Client: The target is the hemin receptor from Alphaproteobacteria.

Target sequence: MTPDQIALVKSTFVYAIPISDAVATDFYDRLFAQCPHLRAMFAKDMAAQRQKLMLTLTAIVTDLDNLDRLVPMVTELARRHVGYGVRDEHYAPVATALIETLRQALGARFTPAVEAAWGAAYGVLSNAMIQAVRMAA

Starting minibinder: MAFRLKEDVSPETAQRILRALRRLFLAFAEDDEEEARRLLEELAELGLEVDPEKIRAEVERNREAVRRGRYQ

Modelled complex:
């Protein structure tokens, strides 16, 4: 990711914060429509799960330019997702759900440059999660 | 809604908002009232209004996650 892309992710995510519950609701609705079987992996308390998603995204976005803090956080996240049964093939449906949720939430602010920046951010996150699982023997 | 953003933000302001907000979550999880008050004032100056009762309830529901390393 470039510094400009990191700045775009941070500045646009701030606009999602006031509507966090709607953003998280839309995300899980899209994800479960695409992958209904994933519902069982996340589905005990969806209100708590939506809050956890937004807390996690805030932390990740805050540290996109701070690898010393980002890598341990992503490693822990990856290990928990393996425990839930998440596999490498699930990262693409998650990316689709995330990008479309942000497109709807950000409206005119979701320019092609902003979309590319979020795509790059998710690419970094998902690759780091996949690598963390492969190295954690 | 727990948050209201008053105006457009620069990239520098956005980073400051995100850092302050993450610190606010931790302050509530640690019951550090003085730090929470300071961060609420900082966030208000940056243009993000926060409903502290709603955020406190949200953090309480997720306290273990906040304390154990979501922020390391």
């Amino acid at each position: 990711m470039t510094p400009d892309q990191i700045a775009l992710v941070k500045s646009t995510f701030v606009y999602a914060i006031p509507i966090s519950d709607a953003v998280a609701t839309d995300f899980y609705d899209r994800l479960f429509a695409q992958c209904p079987h994933l519902r069982a992996m996340f589905a005990k308390d969806m209100a708590a799960q939506r809050q956890k998603l937004m807390l996690t995204l805030t932390a990740i976005v805050t540290d996109l330019d701070n690898l010393d803090r980002l890598v341990p956080m992503v490693t822990e996240l990856a290990r928990r997702h393996v425990g839930y049964g998440v596999r490498d093939e699930h990262y693409a449906p998650v990316a689709t759900a995330l990008i479309e949720t942000l497109r709807q939430a950000l409206g005119a602010r979701f320019t092609p440059a902003v979309e590319a920046a979020w795509g790059a951010a998710y690419g970094v996150l998902s690759n780091a999660m996949i690598q963390a699982v492969r190295m954690a023997a | 809604m727990a948050f209201r953003l008053k105006e457009d933000v620069s990239p520098e302001t956005a980073q400051r908002i995100l850092r302050a907000l993450r610190r606010l979550f931790l302050a509530f999880a640690e019951d550090d009232e003085e730090e929470a008050r300071r961060l609420l004032e900082e966030l208000a100056e940056l243009g993000l209004e926060v409903d502290p009762e709603k955020i406190r309830a949200e953090v309480e529901r997720n306290r273990e996650a906040v304390r154990r390393g979501r922020y390391q």

Consultant: The structures and binding effects here all come from computation, not measurement.

Client: The binder's loop residue D8 hydrogen-bonds to target Y15 and forms a salt bridge with target R109. Would you expect D8W to loosen this binder's hold?

Consultant: No, the predicted hold is about the same. The tryptophan cannot be placed reliably, so its contacts offer no explanation, though the aspartate appears dispensable. The starting design remains the template, meaning the best design so far, on which each mutant is built.

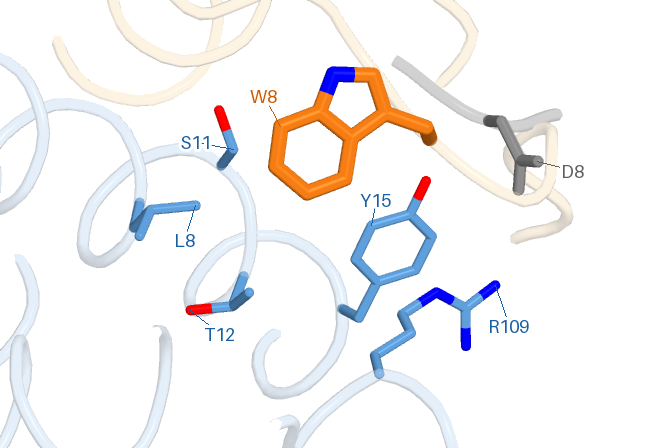
D8W near target Y15 and R109, with the old side chain in gray, the new one in orange and target residues in blue. Throughout, dashed lines are the polar contacts of just the one model drawn; some don't hold up in repeat predictions, and the text doesn't count them.

Client: F3, on the binder's first strand, rests against target I17 and P18. How does F3Y alter the interaction?

Consultant: The predicted interaction is greatly enhanced, and this mutant becomes the template. Y3 keeps the same partners, while binder R22 gains contact with target T62 and binder D8 loses its hydrogen bond to target Y15. Tyrosine may suit a partly exposed spot by keeping the ring and adding a polar tip, but the contacts hardly explain so large a gain.

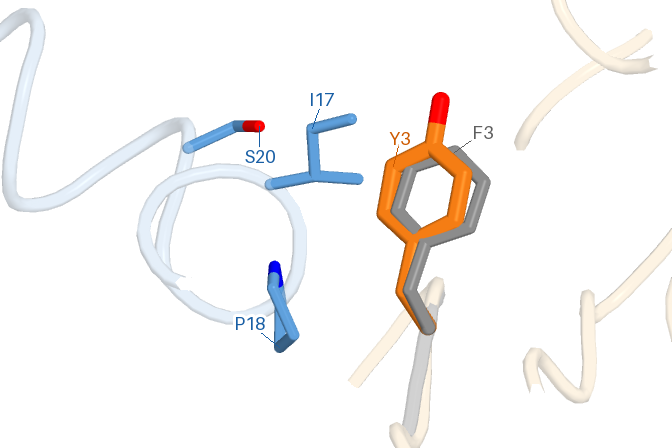
F3Y beside target I17, P18 and S20.

Client: N62, in the binder's third helix, lies against target K52 and L55. Does binding survive N62Q intact?

Consultant: Yes, intact, with no real predicted change. The longer amide keeps those neighbours and hydrogen-bonds to target Q51 and the backbone of target A48. Binder R61 also reaches target A47, but binder F25 leaves target T58, so gains and losses may cancel. The template keeps N62.

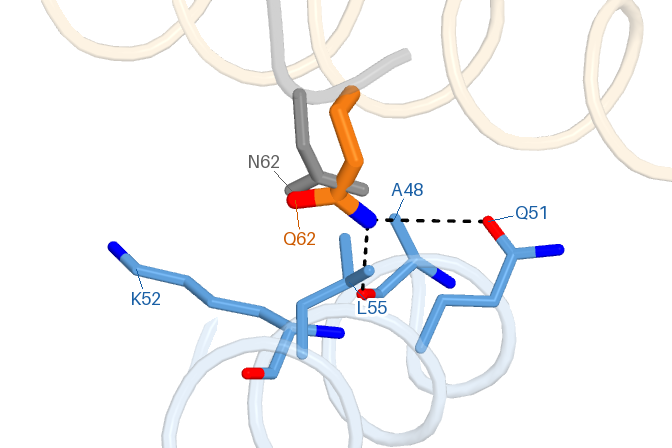
N62Q among target A48, Q51, K52 and L55.

Client: Binder D8 still pairs with target R109. After D8P, does the binder bind more or less avidly?

Consultant: More avidly, the predictions suggest. P8 only grazes target Y15, but neighbouring binder E7 now lies against that tyrosine and takes over the salt bridge to target R109. Proline restricts the backbone and may hold the loop in a shape that presents E7 well. D8P joins the template.

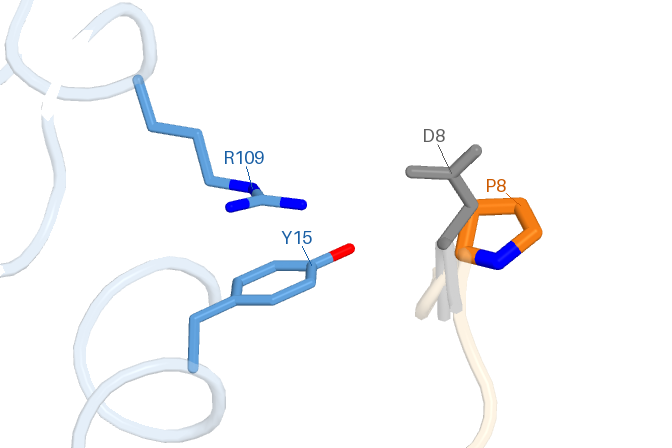
D8P with target Y15 and R109.

Client: Binder I17, in the first helix, touches target V14. In the binder's tail, Y71 contacts target L55 and A59, while Q72 has no lasting partner. Would I17L, Y71R and Q72V together strengthen the grip?

Consultant: No, they weaken the modelled grip sharply, so the template stands. L17 merely brushes target V14 and I17, and neither new tail residue settles on the target. Binder L21 gains target T58, but binder N62 loses target K52 and L55. Poorer hydrophobic packing is a plausible cause, though no single edit can be blamed.

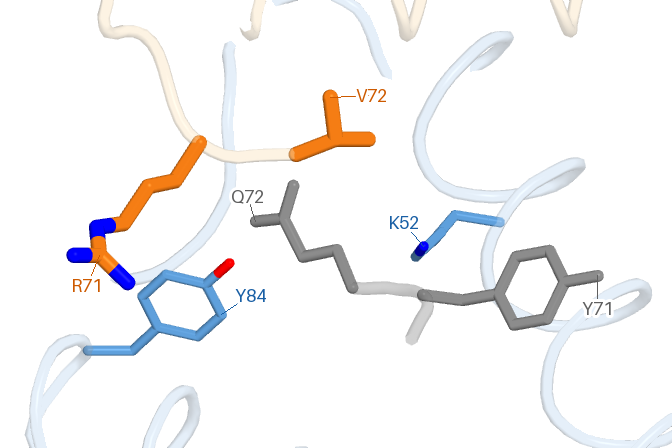
Q72V and Y71R near target K52 and Y84, with the old binder overlaid on the new pose.

Client: Binder Y3 sits on target I17 and P18. In the binder's first helix, Q15 touches target K10, and L18 nestles among target K10, F13, V14 and T62. Relative to the template, is the mutant with Y3W, Q15Y and L18S tighter or looser?

Consultant: Far looser in the prediction, and it docks differently. W3 hydrogen-bonds to target S20 and the target I17 backbone, and lies against target S20, M54, L55 and T58. Binder Y15 and S18 each contact only target V14. Shrinking the leucine while enlarging the other side chains may undo the original fit. None of these edits is kept.

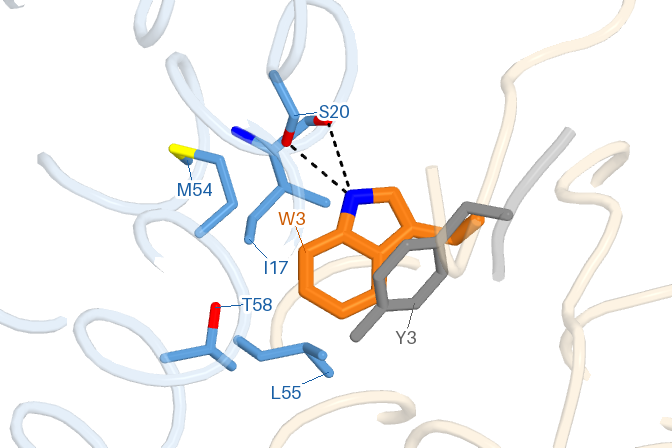
Y3W with target I17, S20, M54, L55 and T58, the old binder superimposed on the new pose.

Client: F25, in the binder's first helix, leans on target L55 and T58. Would you expect F25Y to loosen the hold?

Consultant: Yes, it is predicted to loosen, so F25 stays. Y25 keeps target L55 but loses T58, and a new hydrogen bond from binder Q15 to target K10 apparently fails to compensate. The hydroxyl that helps at binder position 3 may be awkward to accommodate on this patch.

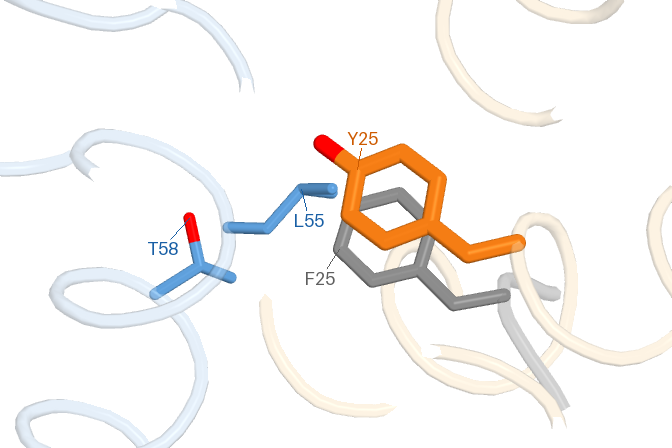
F25Y next to target L55 and T58.

Client: The binder's loop residue V9 contacts target V14 and Y15, and its backbone hydrogen-bonds to that tyrosine. What does V9P do to the interaction?

Consultant: The computed interaction is greatly diminished, and the template keeps V9. P9 touches the same residues, but the hydrogen bond disappears. Binder E7 also loses target Y15 and R109, and binder L5 loses target P18. Proline has no backbone NH and little flexibility, which probably disrupts the loop here even though it helps one position earlier.

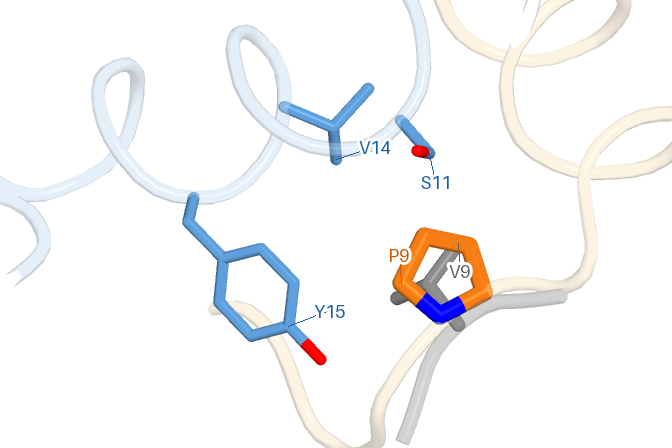
V9P near target S11, V14 and Y15.

Client: Binder L18 is surrounded by target K10, F13, V14 and T62. Does binding survive L18M intact?

Consultant: No, predicted binding weakens severely, and L18 stays. The methionine has no dependable modelled position, so any reason is tentative. Branched leucine may fill this site in a way that a longer, more flexible chain cannot, although both are hydrophobic.

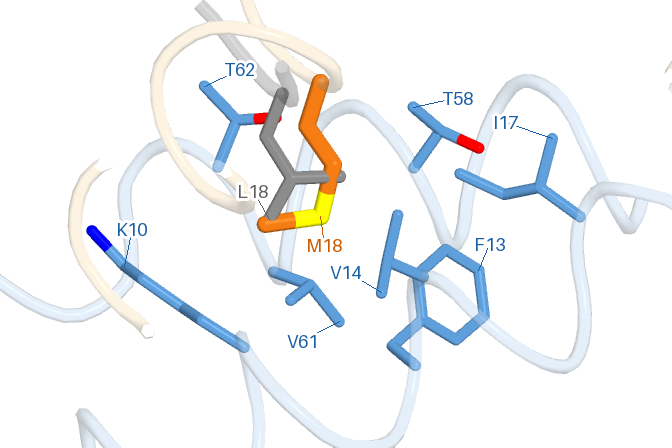
L18M amid target K10, F13, V14, I17, T58, V61 and T62.

Client: E58, in the binder's third helix, touches target Q51. After E58M, does the binder bind more or less avidly?

Consultant: More avidly, it seems from the prediction, and E58M enters the template. M58 keeps target Q51 and adds target L55, whose nonpolar side chain probably suits methionine better than a carboxylate. A new salt bridge between binder R68 and target E76 may contribute.

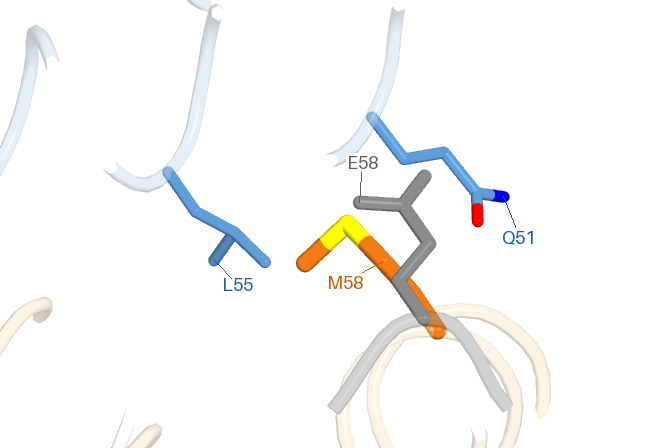
E58M beside target Q51 and L55.

Client: Binder Q15 touches target K10. Binder R22, in the first helix, contacts target A59 and T62, hydrogen-bonds to that alanine's backbone and pairs with target D63, but sits near the like-charged target R69. Binder N62 now hydrogen-bonds to target Q51 and touches target L55. Would Q15S, R22H and N62Q strengthen the grip?

Consultant: Yes, they strengthen predicted binding, and all three pass into the template. S15 skims target K10. H22 keeps only its packing against target A59, giving up the salt bridge along with the repulsion. Q62 hydrogen-bonds to target Q51 and the target A48 backbone and rests on target K52 and L55, while binder R61 gains target A47 and Q51. Charge relief and a better-seated third helix may both help. N62Q alone is neutral on an earlier template, so the credit belongs to the combination.

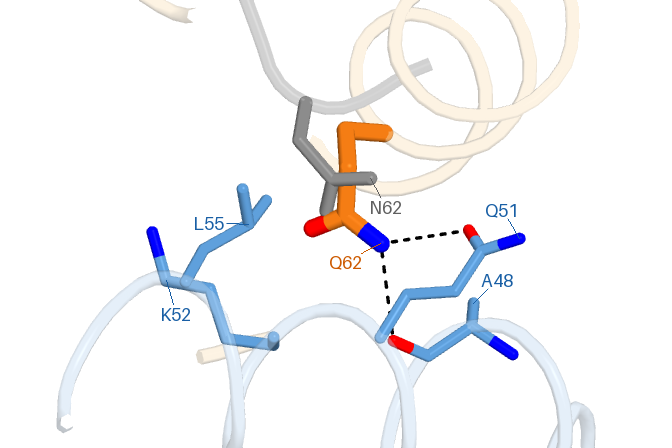
N62Q with target A48, Q51, K52 and L55.

Client: P11, early in the binder's first helix, makes only glancing contact with target S11. Is the P11S mutant tighter or looser than the template?

Consultant: Neither; predicted affinity roughly matches, and P11 stays. The serine just brushes target A7 and S11, and the backbone of binder Q72 gains a hydrogen bond to target R80 without evident benefit. Binder position 11 is probably too peripheral to matter much.

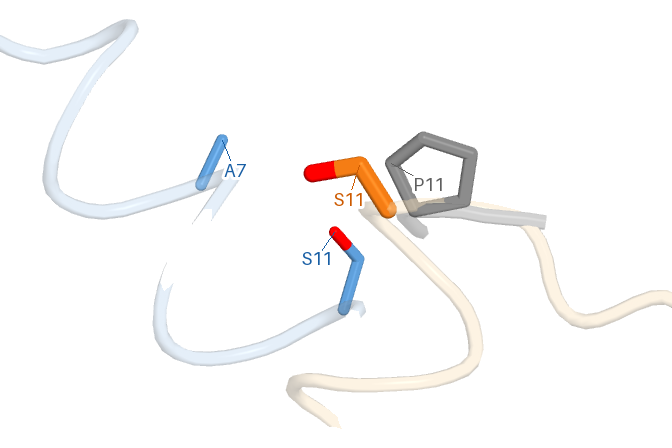
P11S near target A7 and S11.

Client: Binder S15 skims target K10, and binder F25 covers target L55 and T58. Binder Q62 hydrogen-bonds to target A48 and Q51 and touches target K52 and L55. Would you expect S15Q, F25E and Q62N to loosen the hold?

Consultant: Yes, the computed hold is far looser, so the template is unchanged. Q15 rests on target K10 again, while E25 and N62 each retain only target L55. Putting a charge beside that leucine and losing the glutamine's hydrogen bonds could both be costly, but this mutant cannot separate the effects.

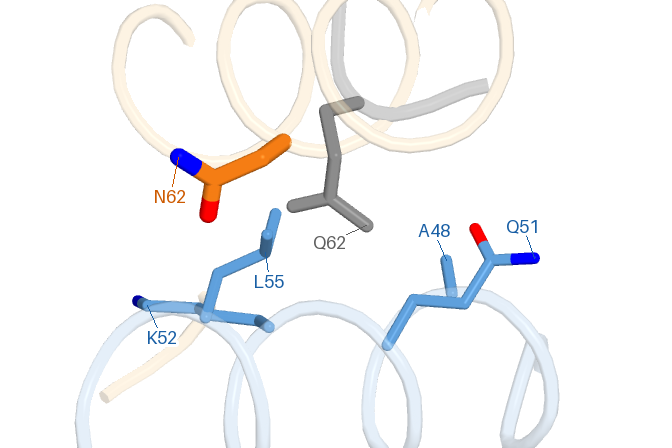
Q62N alongside target A48, Q51, K52 and L55.

Client: L5, on the binder's first strand, contacts target Y15 and P18. Binder L18 lies against target K10, F13 and V14, with a backbone hydrogen bond to target T62, and binder Q72 touches target Y84. How do L5V, L18M and Q72F alter the interaction?

Consultant: It is strongly diminished in the prediction, and the edits are dropped. V5 touches target V14 instead, M18 lies among target K10, I17, T58, V61 and T62, and F72 reaches target F42, Q49 and Y84. Meanwhile binder A14, H22 and F25 lose target S11, A59 and T58 respectively, suggesting a poorly seated first helix. L18M is a likely contributor, since it is also harmful alone.

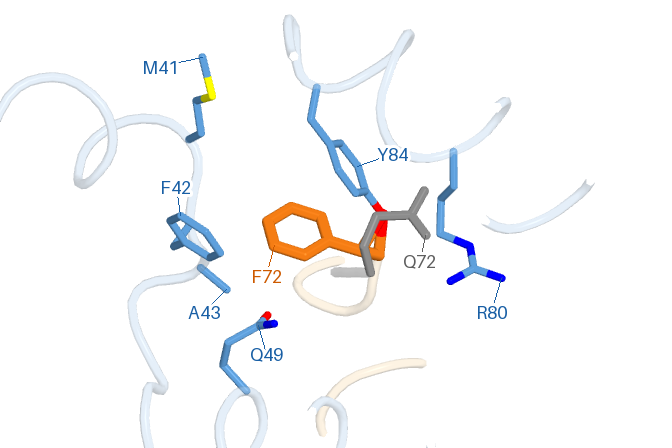
Q72F with target F42, Q49, Y84 and nearby residues.

Client: A14, in the binder's first helix, sits against target S11 and V14. Binder Q62 has its hydrogen bonds to target A48 and Q51, and R70 in the binder's tail grazes target A43 and Y84. Does binding survive A14S, Q62E and R70V intact?

Consultant: No, it is predicted to weaken, and the template stands. S14 keeps the same neighbours, and V70 finds no stable partner. E62 still touches target K52 and L55 but loses the hydrogen bonds, while binder R61 leaves target A47 and Q51. Glutamate lacks the amide's hydrogen-bond donor, which may explain part of the combined loss.

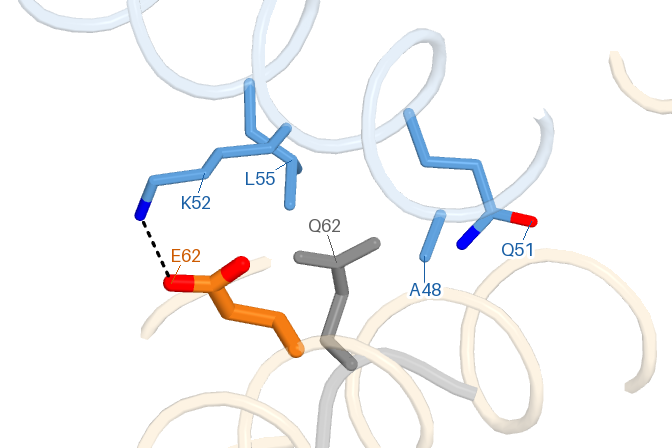
Q62E among target A48, Q51, K52 and L55.

Client: L21, in the binder's first helix, contacts target I17 and T58. Binder M58 rests on target Q51 and L55, and binder Y71 now only brushes target A43, Q49, R80 and Y84. After L21A, M58S and Y71T, does the binder bind more or less avidly?

Consultant: Much less avidly, by the prediction, so none is carried forward. A21 keeps only target I17, S58 scarcely reaches target D21, A47 and R50, and T71 has no persistent contact. The binder shifts, its Y3 moving from target I17 to target Y15. Shortening all three side chains probably removes packing that holds the binder in register.

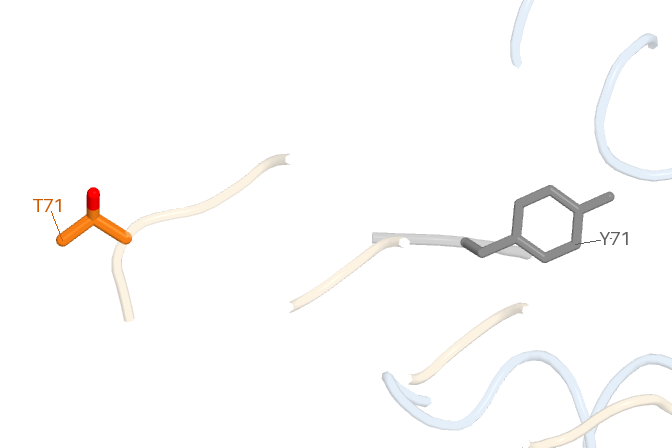
Y71T with the old binder overlaid on the new pose and no target residue near enough to draw.

Client: Binder P11 still grazes target S11. Would P11N strengthen the grip?

Consultant: No, expected binding stays roughly where it is, and the template keeps proline. Like serine, asparagine makes only faint contact with target A7 and S11, which again suggests a tolerant position at the rim.

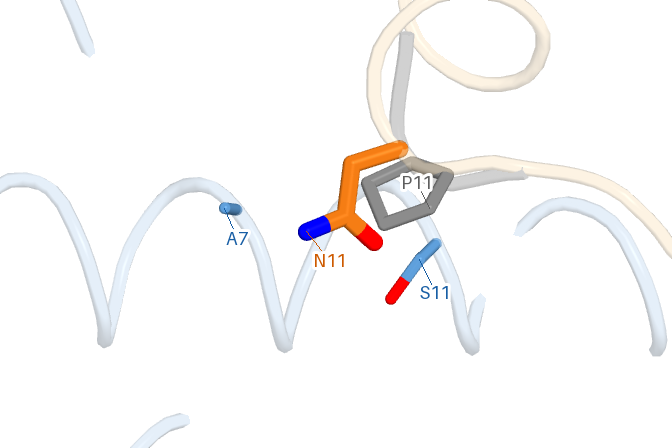
P11N beside target A7 and S11.

Client: Which design is best overall?

Consultant: The one carrying F3Y, D8P, Q15S, R22H, E58M and N62Q. It is predicted to bind far better than the starting design, with a confidently modelled interface.

Final sequence: MAYRLKEPVSPETASRILRALHRLFLAFAEDDEEEARRLLEELAELGLEVDPEKIRAMVERQREAVRRGRYQ

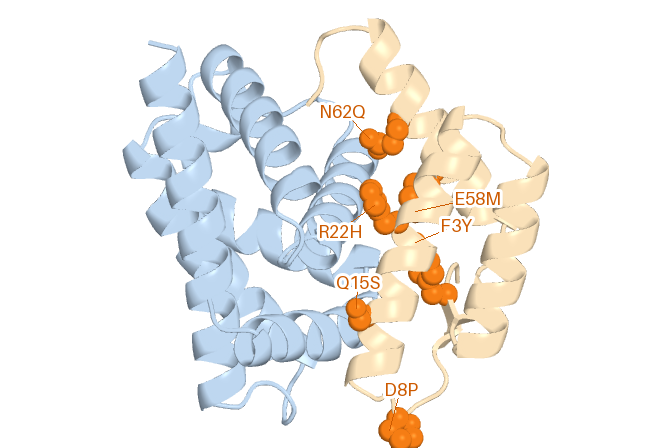
The final complex, with the target in pale blue, the binder in pale orange and side chains that differ from the start as orange spheres.

Client: What does this target want from a binder?

Consultant: The predictions favor closely fitted, largely hydrophobic packing. That means binder Y3 against target I17 and P18, binder L18 against target F13 and V14, binder L21 against target I17 and T58, and binder F25 and M58 around target L55. In the binder's loop, they favor proline at 8, E7 paired with target R109, and valine at 9 with its backbone free to bond to target Y15. Binder Q62, bonding to target A48 and Q51, is favored together with binder S15 and H22, while binder position 11 tolerates small polar residues.

They argue against proline at binder position 9, methionine at 18 and tyrosine at 25. Less certainly, since the evidence comes from combined edits, they also disfavor acidic residues at 25 and 62 and small side chains at 18, 21 and 58.